User: The target is the phage tail assembly chaperone protein (E, or 41 or 14) from Alphaproteobacteria: MTERVRLSNRRPSELIDFEFRGRPYILGLSRYRDGRVSEVFIDAPKAATDAGSDARDAAVALRIAFQHGVPADAIRAAVTREADGTAAGIVGAALDIIAGG

The starting design is a 93-residue minibinder: SIKRFIFYFDFDDDFDDEDVRLTYAFASWVARFADRKGYRRVSQLSDDEFNQVYDDFRNYALDDPSLSDDDRRELRRRIRRVRRVLRNAVRNN

Predicted complex (target, then binder):
């Protein structure tokens, strides 16, 4: 047994069920040791749909951005919002959950 | 309402993105079972309950007519690896 294997692979992950525009989704998160998000999964758990495919691709884009050091809050500040301030798209909805709010 | 379940995964060094995705997919089936039972932690699943959820998830994942024979063999192999990670995460949480 080596310390490297255990330390490099052990991490807390959250699974969060949420709803966006009447559709159920799953948000999965992992973080680096410093707390920044390292992995994002967004999936529609019950059926393949165009919305589900779009959500999975959004998560891929977020994961790549985070792995290049883009702060989650920088993206959150830039995404489209409705007039009432709620997220217009799935990326904003996910980032709001990540921010706690 | 939003329901949160925390898993402490211990991924193998050779897990690729698909292995991680399958881990989250299986974890979602475990979490939903726990929610339906009124459990607050996934560690409350018994061994029998975990095995039932695993069998259901495995059968669902493999029942995909778009899979070639080679893809099905690979998926079965990935699911066995994912099962170990989830079993440990469930028991240790």
């Amino acid at each position: 047994m080596t310390e490297r294997v255990r330390l490099s692979n052990r991490r807390p992950s959250e699974l969060i069920d949420f709803e966006f525009r009447g559709r159920p989704y799953i948000l999965g998160l992992s973080r680096y040791r410093d707390g920044r998000v390292s992995e994002v999964f967004i999936d529609a758990p019950k059926a393949a749909t165009d919305a589900g495919s779009d959500a999975r691709d959004a998560a891929v884009a977020l994961r790549i951005a985070f792995q290049h050091g883009v702060p989650a809050d920088a993206i959150r500040a830039a995404v489209t919002r409705e007039a009432d301030g709620t997220a217009a798209g799935i990326v904003g909805a996910a980032l709001d959950i990540i921010a706690g709010g | 309402s939003i329901k949160r379940f925390i898993f402490y995964f211990d991924f193998d060094d050779d897990f690729d993105d698909e292995d991680v995705r399958l881990t989250y997919a299986f974890a979602s089936w475990v979490a939903r079972f726990a929610d339906r039972k009124g459990y607050r932690r996934v560690s409350q699943l018994s061994d029998d309950e975990f095995n039932q959820v695993y069998d259901d998830f495995r059968n669902y994942a493999l029942d995909d007519p778009s899979l070639s024979d080679d893809d099905r063999r690979e998926l079965r192999r990935r699911i066995r690896r994912v099962r170990r990670v989830l079993r440990n995460a469930v028991r240790n949480n």

Where do they meet?

Expert: The binder's first strand and the following loop pair through backbone hydrogen bonds with the target from Asn9 to Asp17. Its first helix lies across the target's sheet, over Leu15, Ile26, Gly28 and Phe41. All structures and outcomes here come from comparing computed models, not from measurement.

User: Would glutamate in place of the binder's Asp10 make a stronger or a weaker candidate?

Expert: Neither; it is predicted to be equivalent. Asp10, on the pairing strand, only grazes target Asn9 and Arg10. The longer glutamate lies against that arginine and forms a salt bridge, but an exposed charge pair may gain little over contact with water. Asp10 stays.

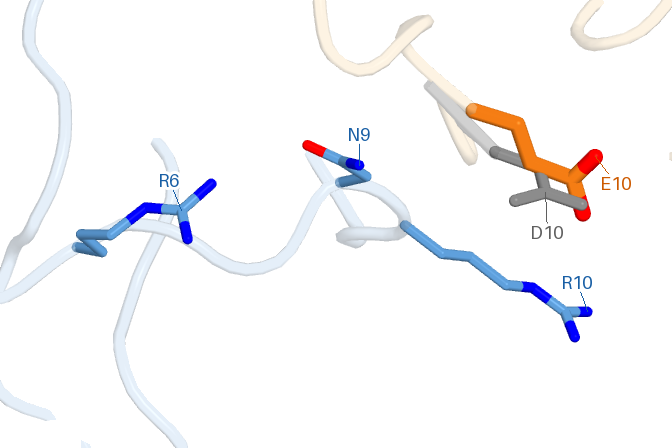
Glutamate (orange) in place of Asp10 (gray), with target Arg6, Asn9 and Arg10 (blue). Each close-up shows one of several predicted models, with close polar atoms joined by dashes; only those that persist from model to model count as bonds in the text.

User: Does tyrosine in place of Phe5 weaken or strengthen the association?

Expert: It strengthens the predicted association. Tyr5 keeps the backbone hydrogen bond to target Leu15 and now rests against that residue too, which may secure the strand. Elsewhere, binder Arg21 gains a salt bridge to target Asp43, and binder Tyr60 a hydrogen bond to the backbone of target Pro45. This becomes the parent sequence, on which further substitutions are made.

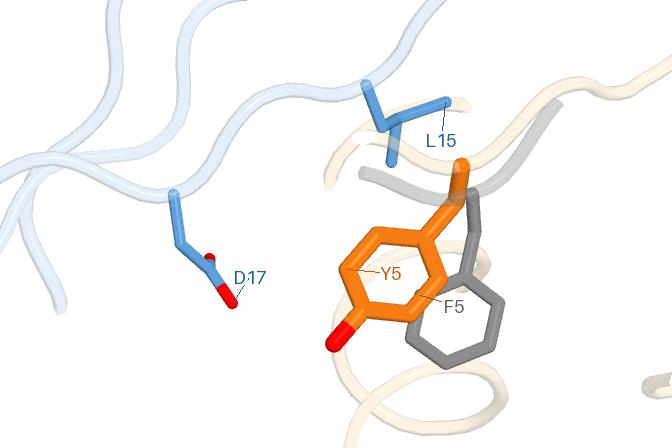
Tyrosine in place of Phe5, with target Leu15 and Asp17.

User: Does serine in place of Arg21 improve binding?

Expert: No, predicted binding is worse. From the first helix, Arg21 reaches target Phe41, Asp43 and Arg56, pairing with the aspartate's charge. Serine trades all this for a hydrogen bond to target Arg63. Arginine's reach and salt bridge apparently outweigh any repulsion from target Arg56, and it stays.

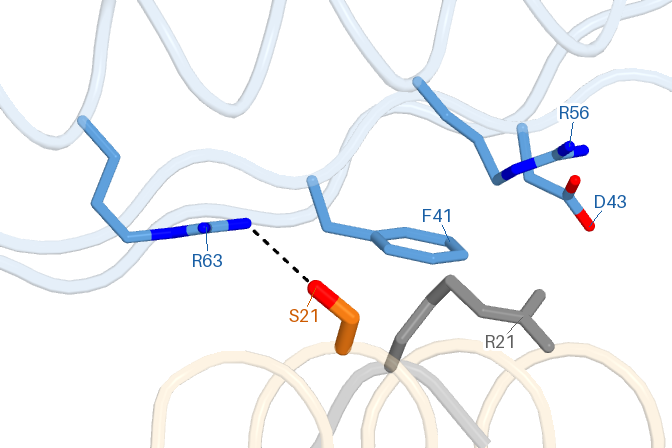
Serine in place of Arg21, with target Phe41, Asp43, Arg56 and Arg63.

User: With threonine in place of Tyr8, does the binder hold on more tightly?

Expert: Yes, according to the prediction. Tyrosine leans on target Pro12, whereas threonine meets target Arg10. Threonine's branched side chain favors strands, so it may also steady the pairing. Thr8 joins the parent sequence.

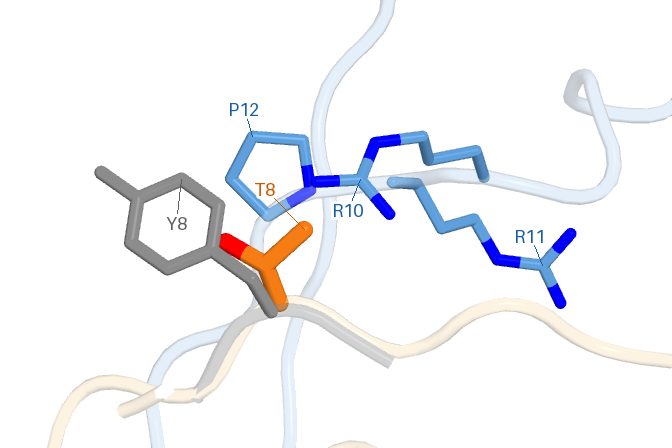
Threonine in place of Tyr8, with target Arg10, Arg11 and Pro12.

User: Would tryptophan in place of Phe7, glutamine in place of the binder's Asp17 and leucine in place of Tyr24 make a stronger or a weaker candidate?

Expert: A far weaker one, as modelled. Trp7 keeps phenylalanine's contacts, but Gln17 loses a salt bridge to target Arg63. Leu24 still covers target Gly28 and Phe41, yet gives up tyrosine's hydrogen bonds to target Ser13 and Ser30 and its packing against Ser13 and Leu15. Those losses are plausible causes, though this round cannot separate the substitutions. None is kept.

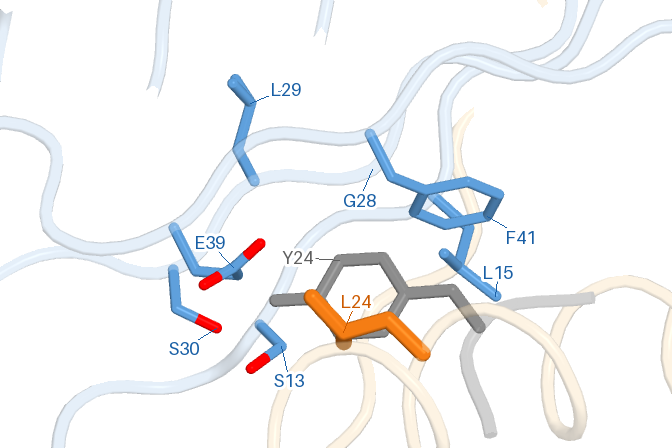
Leucine in place of Tyr24, with target residues including Ser13, Leu15, Gly28, Ser30 and Phe41.

User: Does asparagine in place of Phe7 weaken or strengthen the association?

Expert: It greatly weakens the modelled association. Phe7 lies against target Leu15 and shares a backbone hydrogen bond with target Ser13. Asparagine loses both, and the backbone bond between binder Phe9 and target Arg11 goes too. A small polar residue with little preference for strands seems to loosen the pairing, so Phe7 stays.

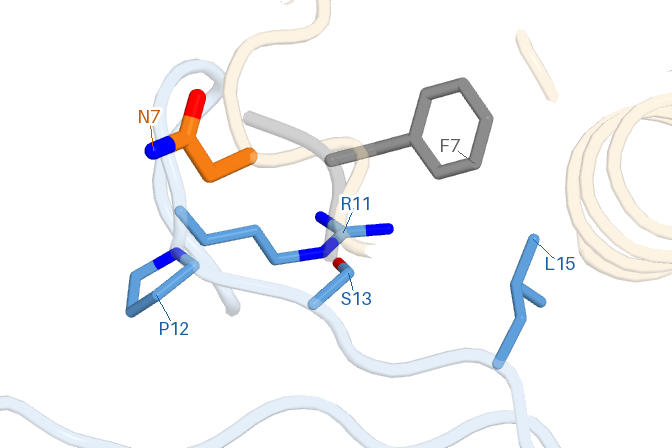
Asparagine in place of Phe7, with target Arg11, Pro12, Ser13 and Leu15.

User: Does histidine in place of Ser1, with glutamine in place of Phe7, improve binding?

Expert: No, predicted binding falls sharply. Position 1 only brushes target Asp17 either way, and Gln7 retains the contacts with target Ser13 and Leu15, so the direct contacts explain little. Binder Ile6 and Val20 do lose their packing against target Glu14 and Phe41, respectively. Polarity at position 7 is a suspect, but is not isolated here. Both substitutions are dropped.

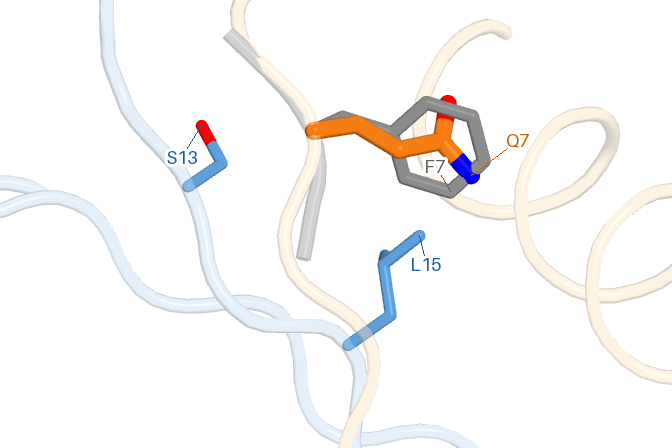
Glutamine in place of Phe7, with target Ser13 and Leu15.

User: With lysine in place of Phe9, is the grip tighter?

Expert: No, the computed grip is much looser. The backbone bond to target Arg11 survives, but the ring's packing against target Ser13 gives way to a hydrogen bond. A flexible, charged chain probably covers this part of the sheet less well than a flat ring. Phe9 remains.

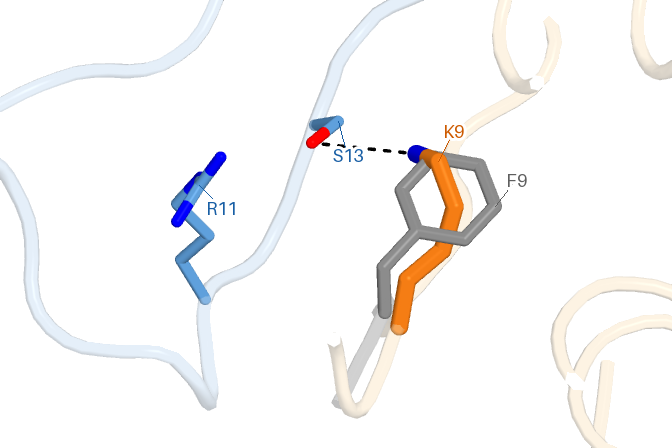
Lysine in place of Phe9, with target Arg11 and Ser13.

User: Would leucine in place of Ala25 make a stronger or a weaker candidate?

Expert: Stronger, the prediction suggests. Ala25, in the first helix, has no consistent target contact, and leucine only just reaches target Ile26 and Asp43. It may add some nonpolar cover, though such light contact hardly explains the gain. Leu25 is carried forward.

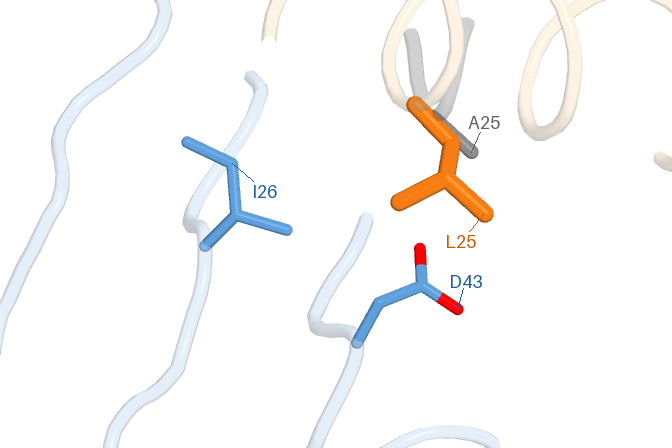
Leucine in place of Ala25, with target Ile26 and Asp43.

User: Do glutamine in place of Phe7, tryptophan in place of Phe11 and glutamine in place of Asp12 together weaken or strengthen the association?

Expert: They are predicted to weaken it severely. Gln7 keeps its backbone bond but comes away from target Leu15. Trp11 adds packing against target Asn9, which position 12 merely skims before and after. Further along the strand, binder Lys3 loses its backbone bond to target Asp17, and binder Arg4 its salt bridge to target Glu14. Polarity at position 7 again fits, although the loop substitutions may contribute. The parent sequence is unchanged.

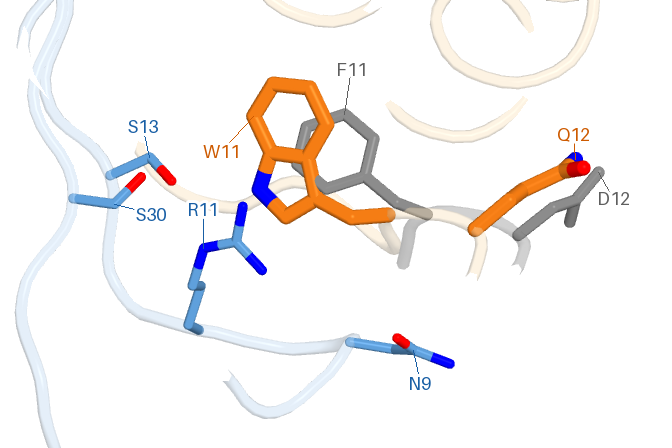
Tryptophan in place of Phe11 and glutamine in place of Asp12, with target Asn9, Arg11, Ser13 and Ser30.

User: Does arginine in place of Ile2, with alanine in place of Val20, improve binding?

Expert: Yes, predicted binding goes up. Ile2 makes only glancing contact with target Ile16, Asp17 and Ile97. The longer arginine settles against them and hydrogen-bonds to the backbone of target Gly101. Ala20 touches target Phe41 as valine does. The new contacts point toward Arg2, but the substitutions come together, and both enter the parent sequence.

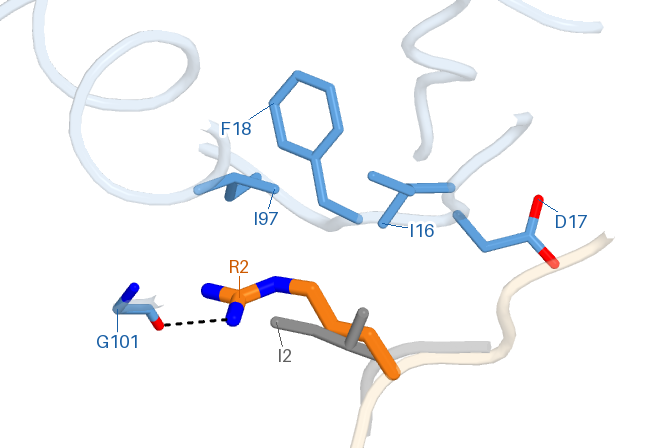
Arginine in place of Ile2, with target Ile16, Asp17, Phe18, Ile97 and Gly101.

User: With valine back in place of Ala20, does the binder hold on more tightly?

Expert: Seemingly not; its predicted grip stays similar. Either small nonpolar side chain sits against target Phe41, which suggests that Arg2 supplies the previous round's gain. The parent sequence keeps Ala20.

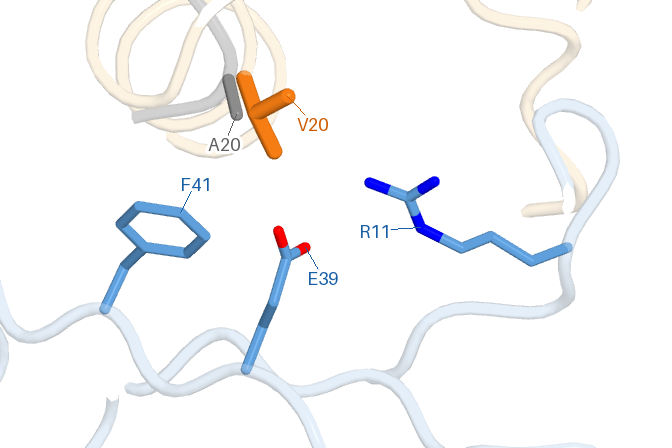
Valine in place of Ala20, with target Arg11, Glu39 and Phe41.

User: Would isoleucine in place of Phe7, valine in place of Ala20 and glycine in place of Ala27 make a stronger or a weaker candidate?

Expert: Stronger, as computed. Ile7 keeps the backbone bond to target Ser13 without phenylalanine's packing against target Leu15. Position 20 still meets target Phe41, and position 27 remains at the fringe of target Leu15. These contacts do not explain the gain, although isoleucine is nonpolar and suits strands. Valine alone makes little difference, and the other two cannot be separated. All three are carried forward.

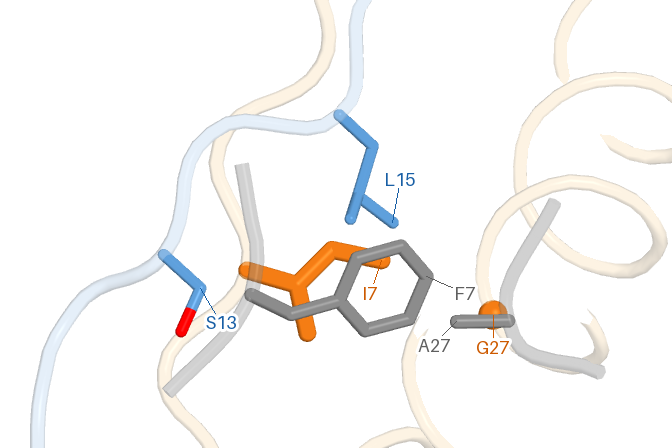
Isoleucine in place of Phe7 and glycine in place of Ala27, with target Ser13 and Leu15.

User: Does glutamate in place of Ser66 weaken or strengthen the association?

Expert: It does neither in the prediction. Ser66, in a loop, scarcely reaches target Ala48, and glutamate finds no lasting partner. The position seems peripheral, and Ser66 stays.

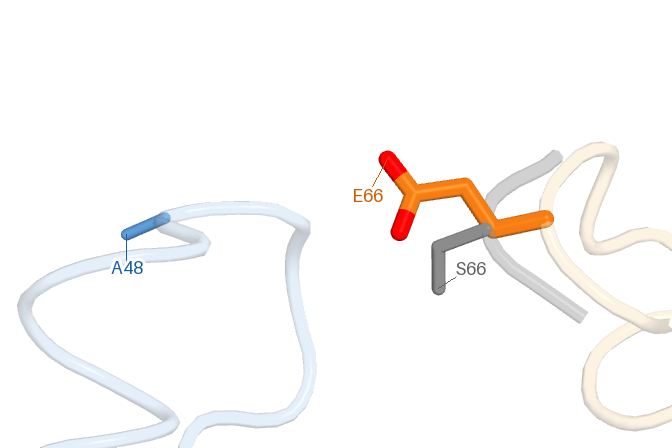
Glutamate in place of Ser66, with target Ala48.

User: Does glutamate in place of Phe11 improve binding?

Expert: No, binding is expected to be far worse. Phe11 makes a backbone hydrogen bond to target Asn9 and lies against target Arg11. Glutamate holds neither, and binder Asp13 also loses its hydrogen bond to target Asn9. Although an acid might seem a natural partner for arginine, this loop appears to depend on a broad ring lying against it. Phe11 is retained.

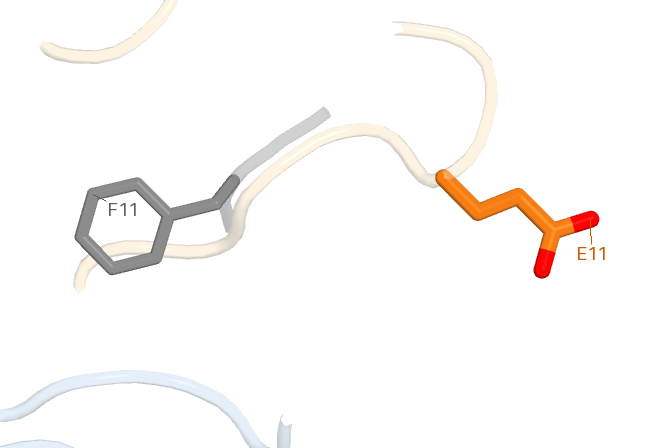
Glutamate in place of Phe11, with the parent binder overlaid on the new pose and no target residues drawn.

User: With phenylalanine in place of Arg21, is the grip tighter?

Expert: No, the modelled grip loosens greatly. The ring still contacts target Phe41 and Arg56, but the salt bridge to target Asp43 is gone. Since serine also loses that bridge and does worse, the charge pair probably matters more than bulk. Arg21 stays.

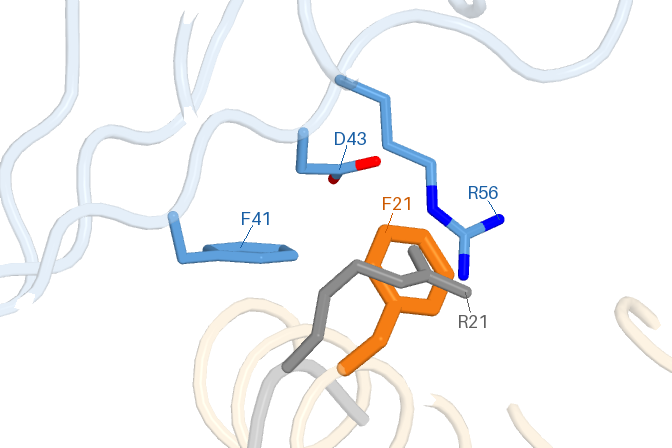
Phenylalanine in place of Arg21, with target Phe41, Asp43 and Arg56.

User: Which design ranks highest overall?

Expert: The current parent sequence: SRKRYIITFDFDDDFDDEDVRLTYLFGSWVARFADRKGYRRVSQLSDDEFNQVYDDFRNYALDDPSLSDDDRRELRRRIRRVRRVLRNAVRNN

It differs from the start by Arg2, Tyr5, Ile7, Thr8, Leu25 and Gly27. Its predicted binding is far better, and its interface is modelled with confidence.

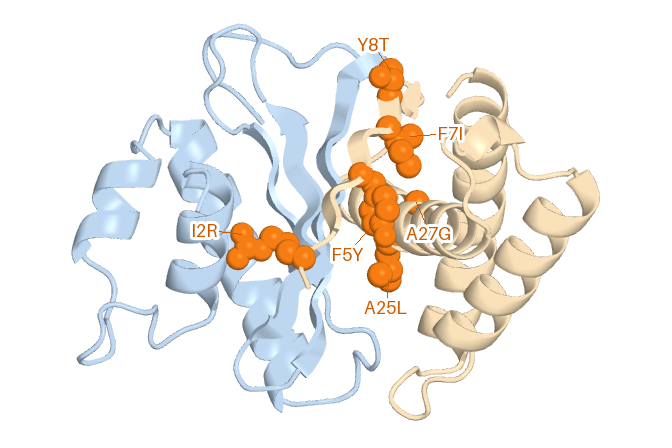
The whole final complex, with the target pale blue, the binder pale orange and side chains that differ from the start as orange spheres.

User: What does this target want from a binder?

Expert: The predictions favor extended backbone pairing, with binder positions 3, 5, 7, 9 and 11 bonded to target Asp17, Leu15, Ser13, Arg11 and Asn9. Along that binder stretch they prefer tyrosine at 5, isoleucine or phenylalanine at 7, threonine at 8 and phenylalanine at 9 and 11, with arginine at 2 reaching target Ile97 and Gly101.

On the binder's helix, they favor alanine or valine at 20 against target Phe41, arginine at 21 for target Asp43, and leucine at 25. Binder Tyr24 spans the sheet and binder Asp17 pairs with target Arg63, though neither is tested alone.

They disfavor polar or charged replacements at binder positions 7, 9 and 11, and the loss of Arg21. Glutamate at binder position 10 or 66 brings no predicted benefit, even where it adds a salt bridge.